The starting design was a 114-residue nanobody set against a largely acidic face of its target, an (S)-ureidoglycine aminohydrolase cupin domain-containing protein from Micrococcales. All structures and effects on binding described here came from computation, and none was measured.

Target sequence: MSAGGESAADEAAAVTGAGGVTGMQPGSVVHARGASLSHEPVEGWQKVSGEPTTAAHELGAFAGTEFGLWEMSAGSMLDVEADEVFLVIGGTATVEFLEPELPSIDLEPGSIVRLGEGMRTRWTVTGAPLRKLYVVEGGE

Starting nanobody sequence: QVQLVESGGGLVQAGGSLRLSCAASGSFSRYNFMGWYRQAPGKQRELVAAIFGGGITIYADSVKGRFTLSRDNAKNTVYLQMNSLKPEDTAVYYCNVYHHQSYWGQGTQVTVSS

Predicted starting complex, target first:
Amino acid sequence: MSAGGESAADEAAAVTGAGGVTGMQPGSVVHARGASLSHEPVEGWQKVSGEPTTAAHELGAFAGTEFGLWEMSAGSMLDVEADEVFLVIGGTATVEFLEPELPSIDLEPGSIVRLGEGMRTRWTVTGAPLRKLYVVEGGE
Amino acid sequence: QVQLVESGGGLVQAGGSLRLSCAASGSFSRYNFMGWYRQAPGKQRELVAAIFGGGITIYADSVKGRFTLSRDNAKNTVYLQMNSLKPEDTAVYYCNVYHHQSYWGQGTQVTVSS
């Protein structure tokens, strides 16, 4: 059974299975608000209240960065951040900065946030789901 | 996508030592953290040890003082040195990379005989 040749129309499909490196090519579009994301429960150390779940989907890379979508359902969780910039696409939440300690911020669609590597945070999503486009340092 | 290559594991007598390793694609600055979880039969998967940006490490209470997590930044590899092993440490050990969501290795069996 050949799985590698099913979608022959995209340039990304032409590299199927070879290195797992696929992503948005110049000229492509993703409609971020409507994209389907697969959620998983947060890990036990992350759960603060409710039954939050998260999803992540890498979209691509450019200019030494990697970008994708992240989403969190209703609830509260602890997290450890990457060096990152993100834009909120939908939802509302509060982010508390636990280490280093900084004033908390309230998120709404259109919020742009800068996170530092290793920041320890608590996220509380009140207008679920909270969806963001993230941009981080790219791999190779 | 995150690629993980893990090794180590095996059978060891109580009181013995074992070292696990896990290499991830990409640099550590890309990830939220990297580390190890374990799952014993009939139990929930639990965090064993993780290393964050800046080199900060955390350990489950049950392994503190016996297990040491370290990293080699040039190889994007973390090592779990497990000393003074007990039968209660018997489990499948999973390498974990947290990059906005968890990514898991295939798991390696550690069996500690009495």
């Amino acid at each position: 059974m050949s799985a590698g040749g099913e979608s022959a129309a995209d340039e990304a499909a032409a590299v199927t299975g070879a290195g797992g490196v696929t992503g948005m090519q110049p000229g492509s579009v993703v409609h971020a608000r409507g994209a389907s994301l697969s959620h998983e429960p947060v890990e036990g150390w992350q759960k603060v209240s409710g039954e939050p779940t998260t999803a992540a989907h890498e979209l691509g890379a450019f200019a030494g960065t990697e970008f994708g979508l992240w989403e969190m359902s209703a609830g509260s969780m602890l997290d450890v951040e990457a060096d990152e910039v993100f834009l909120v696409i939908g939802g509302t939440a509060t982010v508390e900065f636990l280490e280093p300690e900084l004033p908390s911020i309230d998120l709404e669609p259109g919020s742009i946030v800068r996170l530092g590597e290793g920041m320890r945070t608590r996220w509380t999503v009140t207008g679920a789901p909270l969806r963001k486009l993230y941009v981080v340092e790219g791999g190779e | 996508q995150v690629q993980l290559v893990e090794s180590g594991g095996g059978l060891v007598q109580a009181g013995g030592s074992l070292r696990l390793s896990c290499a991830a694609s990409g640099s550590f600055s890309r990830y939220n953290f990297m580390g190890w979880y374990r799952q014993a039969p009939g139990k929930q998967r639990e965090l064993v040890a993780a290393i964050f940006g800046g080199g900060i490490t955390i350990y489950a209470d049950s392994v503190k003082g016996r297990f040491t997590l370290s990293r080699d930044n040039a190889k994007n590899t973390v090592y779990l040195q497990m000393n003074s092993l007990k039968p209660e440490d018997t489990a499948v050990y999973y390498c974990n990379v947290y990059h906005h969501q968890s990514y898991w290795g295939q798991g390696t069996q550690v069996t500690v005989s009495s």

Residues are numbered sequentially along each chain, without an antibody numbering scheme. In the binder's CDR1, R30 formed salt bridges with target E58 and E66, N32 hydrogen-bonded to the backbone of target V80, and F33 rested on target W45. F52 in CDR2 also lay against target V80. In CDR3, Y98 hydrogen-bonded to target Q46 and D79, H99 reached target E66, and H100 sat against target W70, E84 and Y134. Framework residues Y37, R45 and W104 gathered around target E43. Each candidate was made from the best design so far, called the baseline, and compared with it.

After G53->V/H99->R/S102->N, the interface was predicted to be more stable, and this candidate became the baseline. The pose shifted. In CDR2, V53 packed against target E117, which glycine had only grazed. In CDR3, R99 exchanged the histidine's hydrogen bond to target E66 for packing on target V136 and a hydrogen bond to the backbone of target E137, while N102 stayed as marginal to target E43 as serine had been. The longer reach of valine and arginine plausibly helped, although their contributions could not be separated.

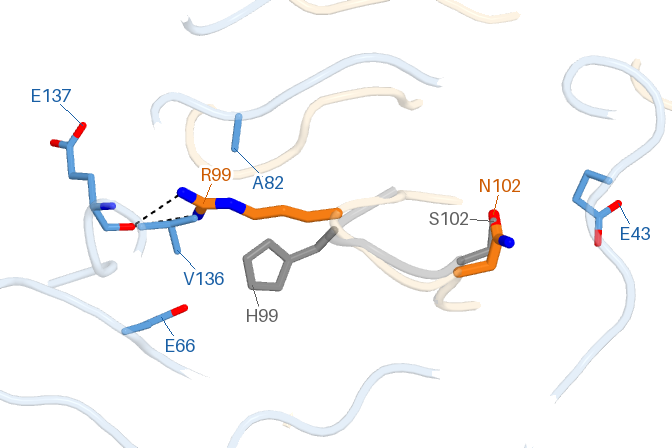
H99->R and S102->N near target E43, E66, V136 and E137, with old side chains in gray, new ones in orange and target residues in blue. Each close-up shows one of several predicted models, with close polar atoms joined by dashes; the description keeps to bonds found in a majority of the models.

F33->Y/R99->K was expected to make the binder less potent than the baseline and was discarded. Y33 still lay on target W45. K99 formed a salt bridge with target E66 but gave up the arginine's contacts with target V136 and E137, and as the pose moved, binder Y98 lost its hydrogen bond to target D79. Positive charge at position 99 was apparently not enough to make up for these losses.

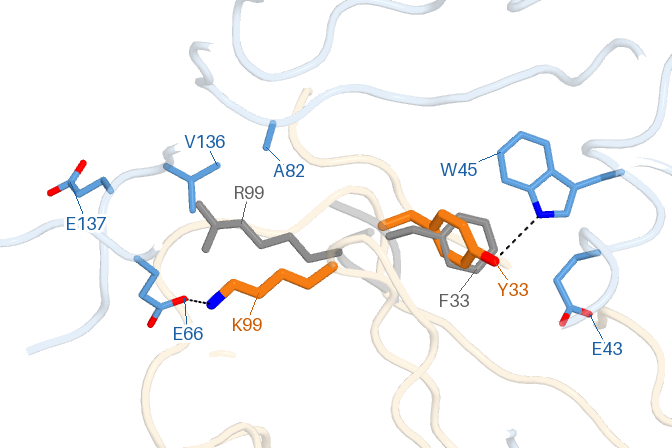
R99->K and F33->Y with target W45, E66, V136 and E137.

Predicted affinity was severely compromised by R30->Y/Y98->E, and the baseline stood. The candidate could not be placed reliably on the target, so any explanation rested on what had been removed: the salt bridge from R30 to target E66, and the hydrogen bonds from Y98 to target Q46 and D79. A glutamate at position 98 would also bring negative charge close to that aspartate, which may have added repulsion.

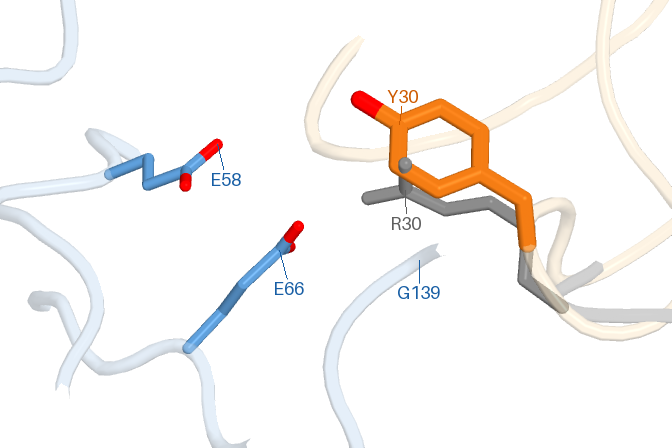
R30->Y with target E58, E66 and G139.

Carrying Y98->F/R99->T, the binder was predicted to bind far worse and was set aside. Again no trustworthy pose emerged. Phenylalanine keeps the ring of tyrosine but lacks the hydroxyl for bonding to target Q46 and D79, and threonine is probably too short to reach target V136 and E137. Either loss, or both, could have been responsible.

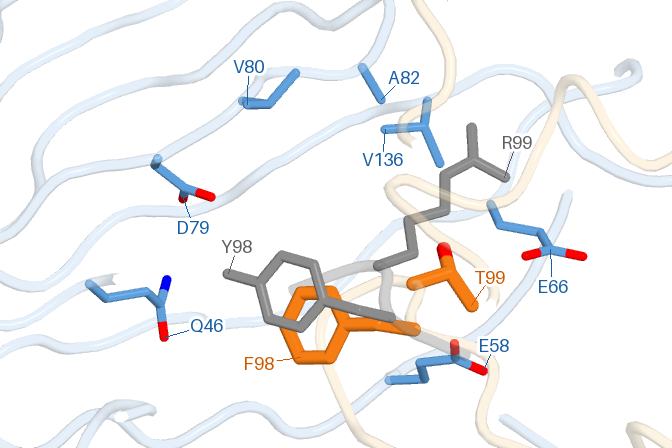
Y98->F and R99->T with target Q46, E66, D79 and V136.

The modelled interface after F33->P/V53->Y/R99->A was much less stable, and the mutations were dropped. The binding position was too uncertain for new contacts to be read. Proline removed the ring that had covered target W45 and may have distorted CDR1, tyrosine added bulk beside target E117, and alanine took away the charge and reach of R99.

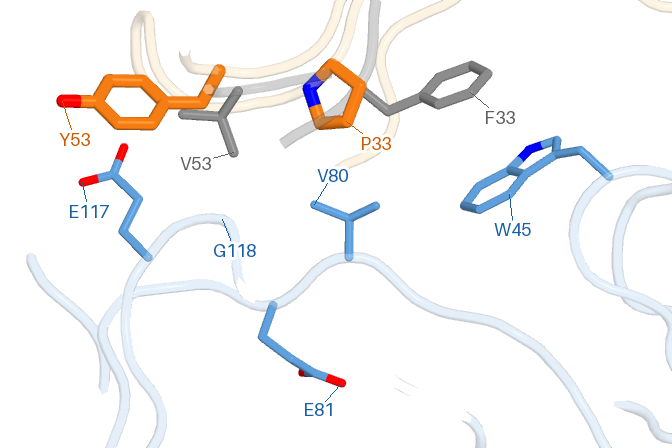
V53->Y and F33->P, with the candidate laid onto the earlier pose, near target W45, V80, E117 and G118.

F33->W/Y98->L was predicted to leave the binder far less potent, so it was not retained. W33 stayed on target W45, but L98, shorter and nonpolar, made no lasting contact in place of the bonds to target Q46 and D79. Binder N32 and W104 also lost their packing on target A82 and E43, respectively. A new salt bridge from R99 to target E66 and a hydrogen bond from N102 to target E40 evidently did not compensate.

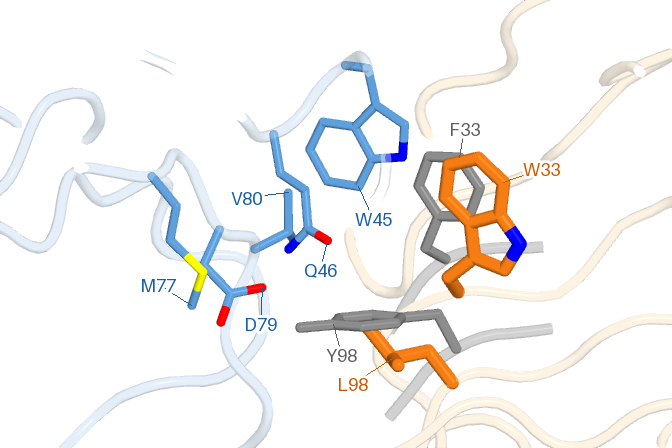
Y98->L and F33->W with target W45, Q46, D79 and V80.

With G54->L/Q101->R, predicted affinity improved, and both mutations entered the baseline. Glycine at this CDR2 position had made no stable contact, whereas L54 packed against target G118, whose lack of a side chain lets a neighbor approach the backbone. In CDR3, R101 lay on target A56 as glutamine had, and N102 gained a hydrogen bond to target E40. The added packing and the extra positive charge facing an acidic surface were both plausible sources of the gain.

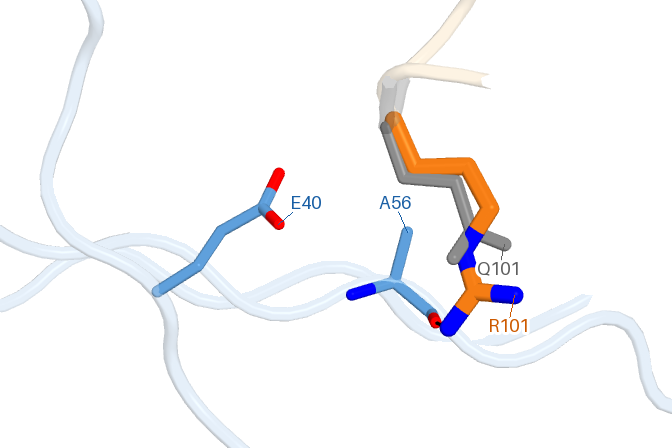
Q101->R with target E40 and A56.

The candidate carrying R30->K/I56->V/R101->W was expected to bind about as well as the baseline, which was kept. K30 preserved the salt bridge with target E66 but left target G139, and V56 in CDR2 remained at the fringe of target R120, like isoleucine. W101 spread its ring over target E40, A55 and A56, while N102 lost its bond to E40. Broader packing may simply have offset the losses.

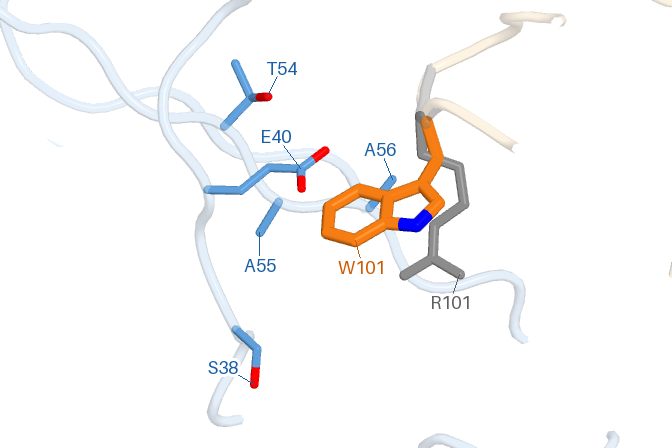
R101->W with target E40, T54, A55 and A56.

After N32->R/H100->Y, the computed interface was about as stable as before, and neither mutation was adopted. R32 formed salt bridges with target D79, E81 and E84 and bonded to the backbone of target V80. Y100 kept the histidine's contacts with target W70, E84 and Y134 and extended to target V136, which binder R99 no longer touched. The contacts did not explain why this richer network brought no gain, although stripping water from charged groups can cost as much as pairing them returns.

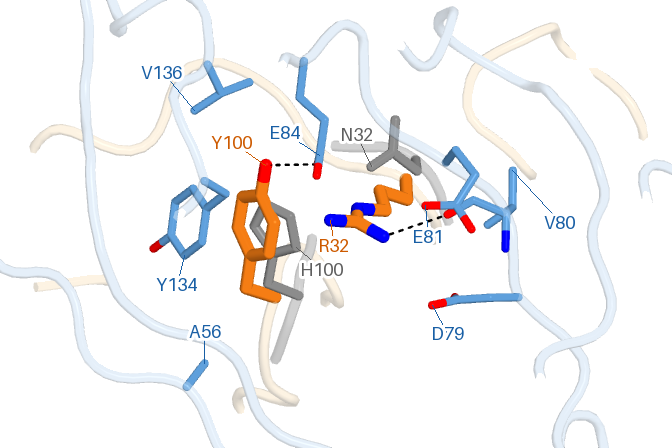
H100->Y and N32->R with target D79, V80, E81, E84, Y134 and V136.

F52->G/L54->I was modelled to make the binder much less potent and was rejected. F52 had spanned target W45 and V80, and L54 had covered target G118, but their replacements merely brushed target E117. In the altered pose, binder F33 moved from target W45 to V80, and Y98 lost its bonds to target Q46 and D79, despite gains such as a salt bridge from R30 to target E137. This suggested that the ring at position 52 helped hold the neighboring loops in register.

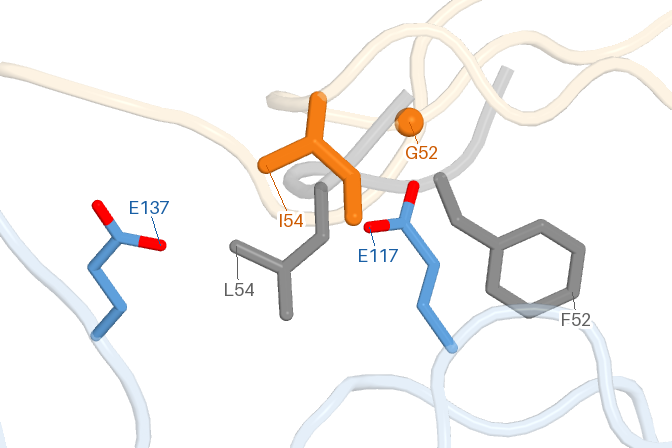
F52->G and L54->I, with the old binder laid onto the new pose, near target E117 and E137.

Predicted affinity fell sharply with R30->K/F33->W/R101->L, leaving the baseline unchanged. K30 touched target G139 but made no salt bridge with target E66, while W33 and L101 kept the packing on target W45 and A56. Binder Y98, though unmutated, lost its hydrogen bonds to target Q46 and D79. Since K30 had been tolerated in another combination, crowding by the larger ring at position 33 was a reasonable suspect, as was the loss of charge at 101.

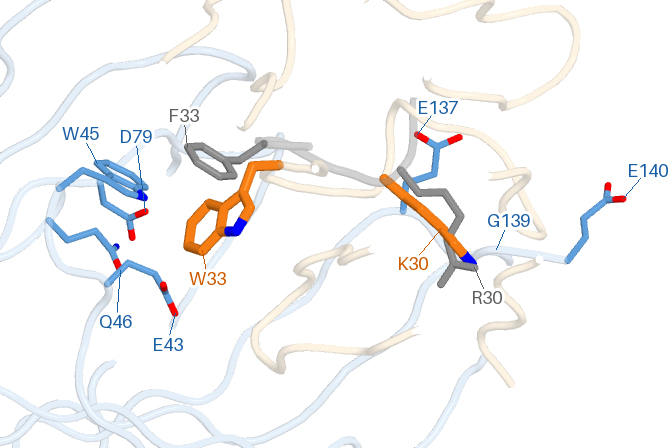
R30->K and F33->W with target W45, Q46, D79 and G139.

Carrying F33->Y/F52->V, the binder was computed to bind far worse and was not taken forward. Y33 remained on target W45, but V52 left that tryptophan and scarcely reached target V80. Binder V53 took over target G118 from L54, and R99 and N102 lost contact with target V136 and E40, respectively. Valine was probably too small to replace the phenylalanine, although the hydroxyl added at position 33 may have shared the blame.

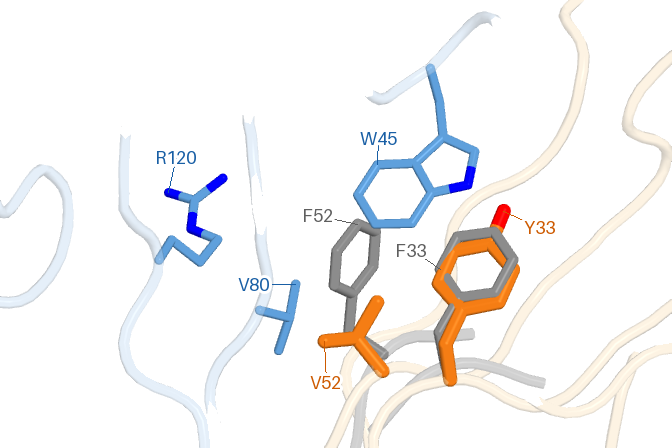
F52->V and F33->Y with target W45, V80 and R120.

The interface after F33->Y/Y98->W was predicted to be far less stable, and the baseline was retained. Y33 again rested on target W45. W98 still hydrogen-bonded to target D79 but lost the tyrosine's bond to target Q46 and its packing on target V80. Binder R30 gained a salt bridge with target E137, while R99 left target V136. The indole seemed unable to serve both polar partners as tyrosine had, though its effect was not isolated.

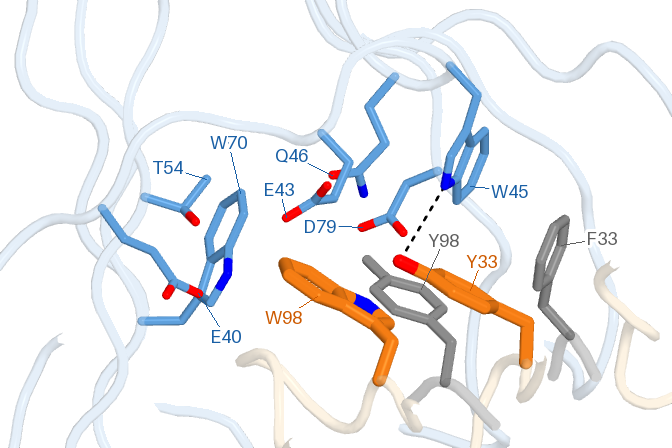
Y98->W and F33->Y with target W45, Q46 and D79.

N32->T/L54->D/H100->I was expected to leave potency about equal to that of the baseline and was not adopted. T32 bonded to the backbone of target V80, and D54 traded packing on target G118 for a salt bridge with target R120, a basic residue on this acidic face. I100 packed on target Y134 and V136 but gave up target W70 and E84, and binder V53 and N102 lost their contacts with target E117 and E40. The new polar interactions may have balanced these losses.

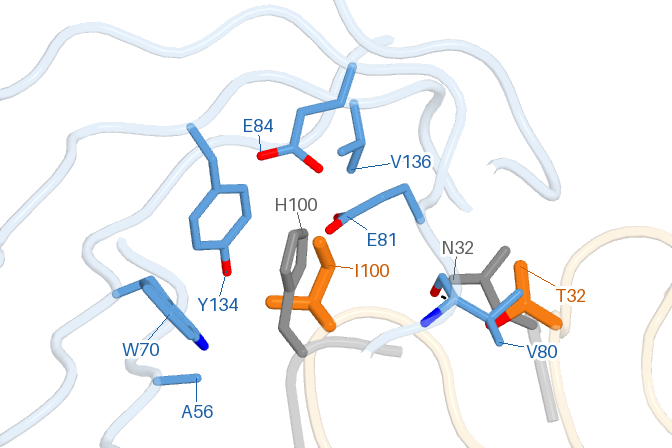
H100->I and N32->T with target W70, V80, E84, Y134 and V136.

Predicted affinity rose with N32->T/I56->S, which became the new baseline. T32 kept the packing on target V80 and A82 and restored the hydrogen bond to the V80 backbone, which the asparagine had made at the start but not in the preceding baseline. Binder R30 also regained its salt bridge with target E58. Since S56 stayed peripheral to target R120, the compact, hydrogen-bonding threonine was the likelier contributor, but it was never tested alone.

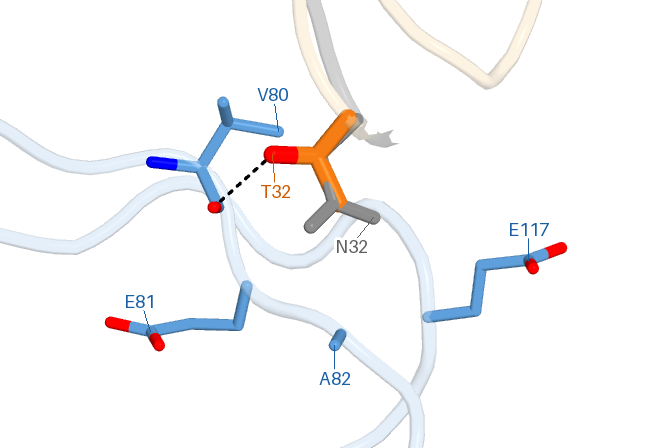
N32->T with target V80, E81 and A82.

With H100->Q/R101->F, the binder was predicted to bind much worse than this baseline, and the pair was discarded. Q100 kept contact with target E84 and Y134 but lost both the packing and the backbone hydrogen bond to target W70. F101 still lay on target A56. Elsewhere, Y98 left target W45, and R30 and R99 lost their salt bridges with target E58 and E66, respectively. Because other replacements at 100 and 101 had been tolerated, the penalty may have reflected this wider loosening.

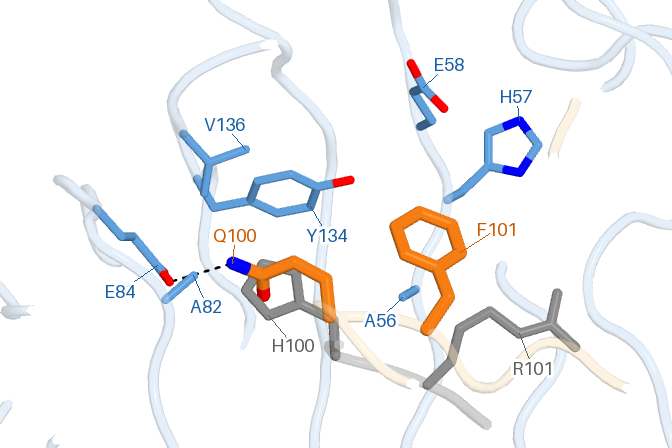
H100->Q and R101->F with target A56, E58, E84 and Y134.

After V53->Y/R99->K, the modelled interface was far less stable, and the baseline stayed in place. Y53 still packed on target E117, but K99 only skimmed target V136 and E137, without the arginine's salt bridge to target E66 or its packing on target A82. The pose shifted, carrying R30 from target E58 and E66 to E117 and E137 and breaking the bond from T32 to target V80. Lysine, lacking the broad guanidinium group, again seemed a poor substitute, although the bulky tyrosine could also have displaced the binder.

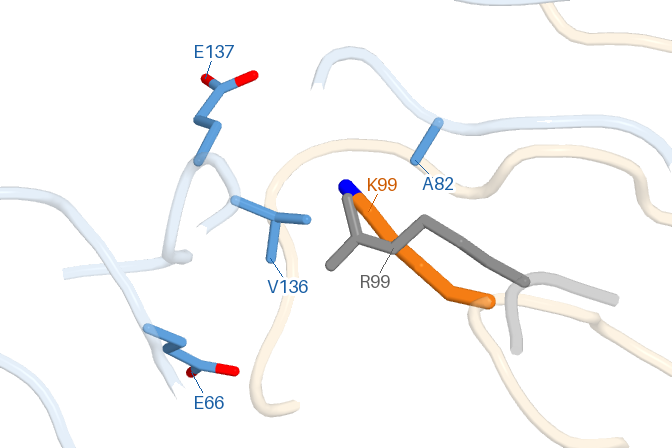
R99->K with target E66, A82, V136 and E137.

The best design overall therefore carried N32->T/G53->V/G54->L/I56->S/H99->R/Q101->R/S102->N. It was predicted to bind far better than the starting nanobody, with a confidently modelled interface.

Final nanobody sequence: QVQLVESGGGLVQAGGSLRLSCAASGSFSRYTFMGWYRQAPGKQRELVAAIFVLGSTIYADSVKGRFTLSRDNAKNTVYLQMNSLKPEDTAVYYCNVYRHRNYWGQGTQVTVSS

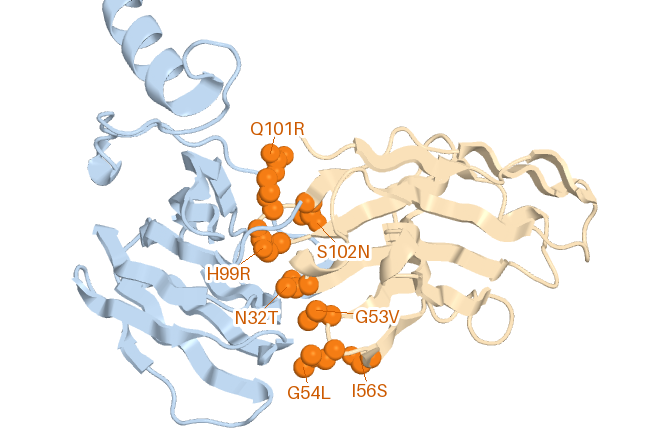
The whole final complex, with the target in pale blue, the binder in pale orange and side chains that differ from the start as orange spheres.

The predictions favored an aromatic center on the binder, with tyrosine at 98 bonding to target Q46 and D79, and phenylalanines at 33 and 52 covering target W45 and, from 52, V80. Around it they favored a basic residue at 30 for target E58 and E66, and arginine at 99 to combine pairing with target E66, packing on V136 and a bond to the E137 backbone. The best design also used threonine at 32 for the target V80 backbone, aliphatic side chains at 53 and 54 for target E117 and G118, and asparagine at 102 for target E40. Histidine at 100, against target W70, E84 and Y134, and arginine at 101, over target A56, served well, though both positions accepted some alternatives.

Mutations were always made in combination, so these preferences remain inferences. Even so, every candidate that replaced F33, F52, Y98 or R99 was predicted to bind worse, even with a similar side chain. The predictions argued against disturbing those residues, and against expecting extra salt bridges alone to improve binding.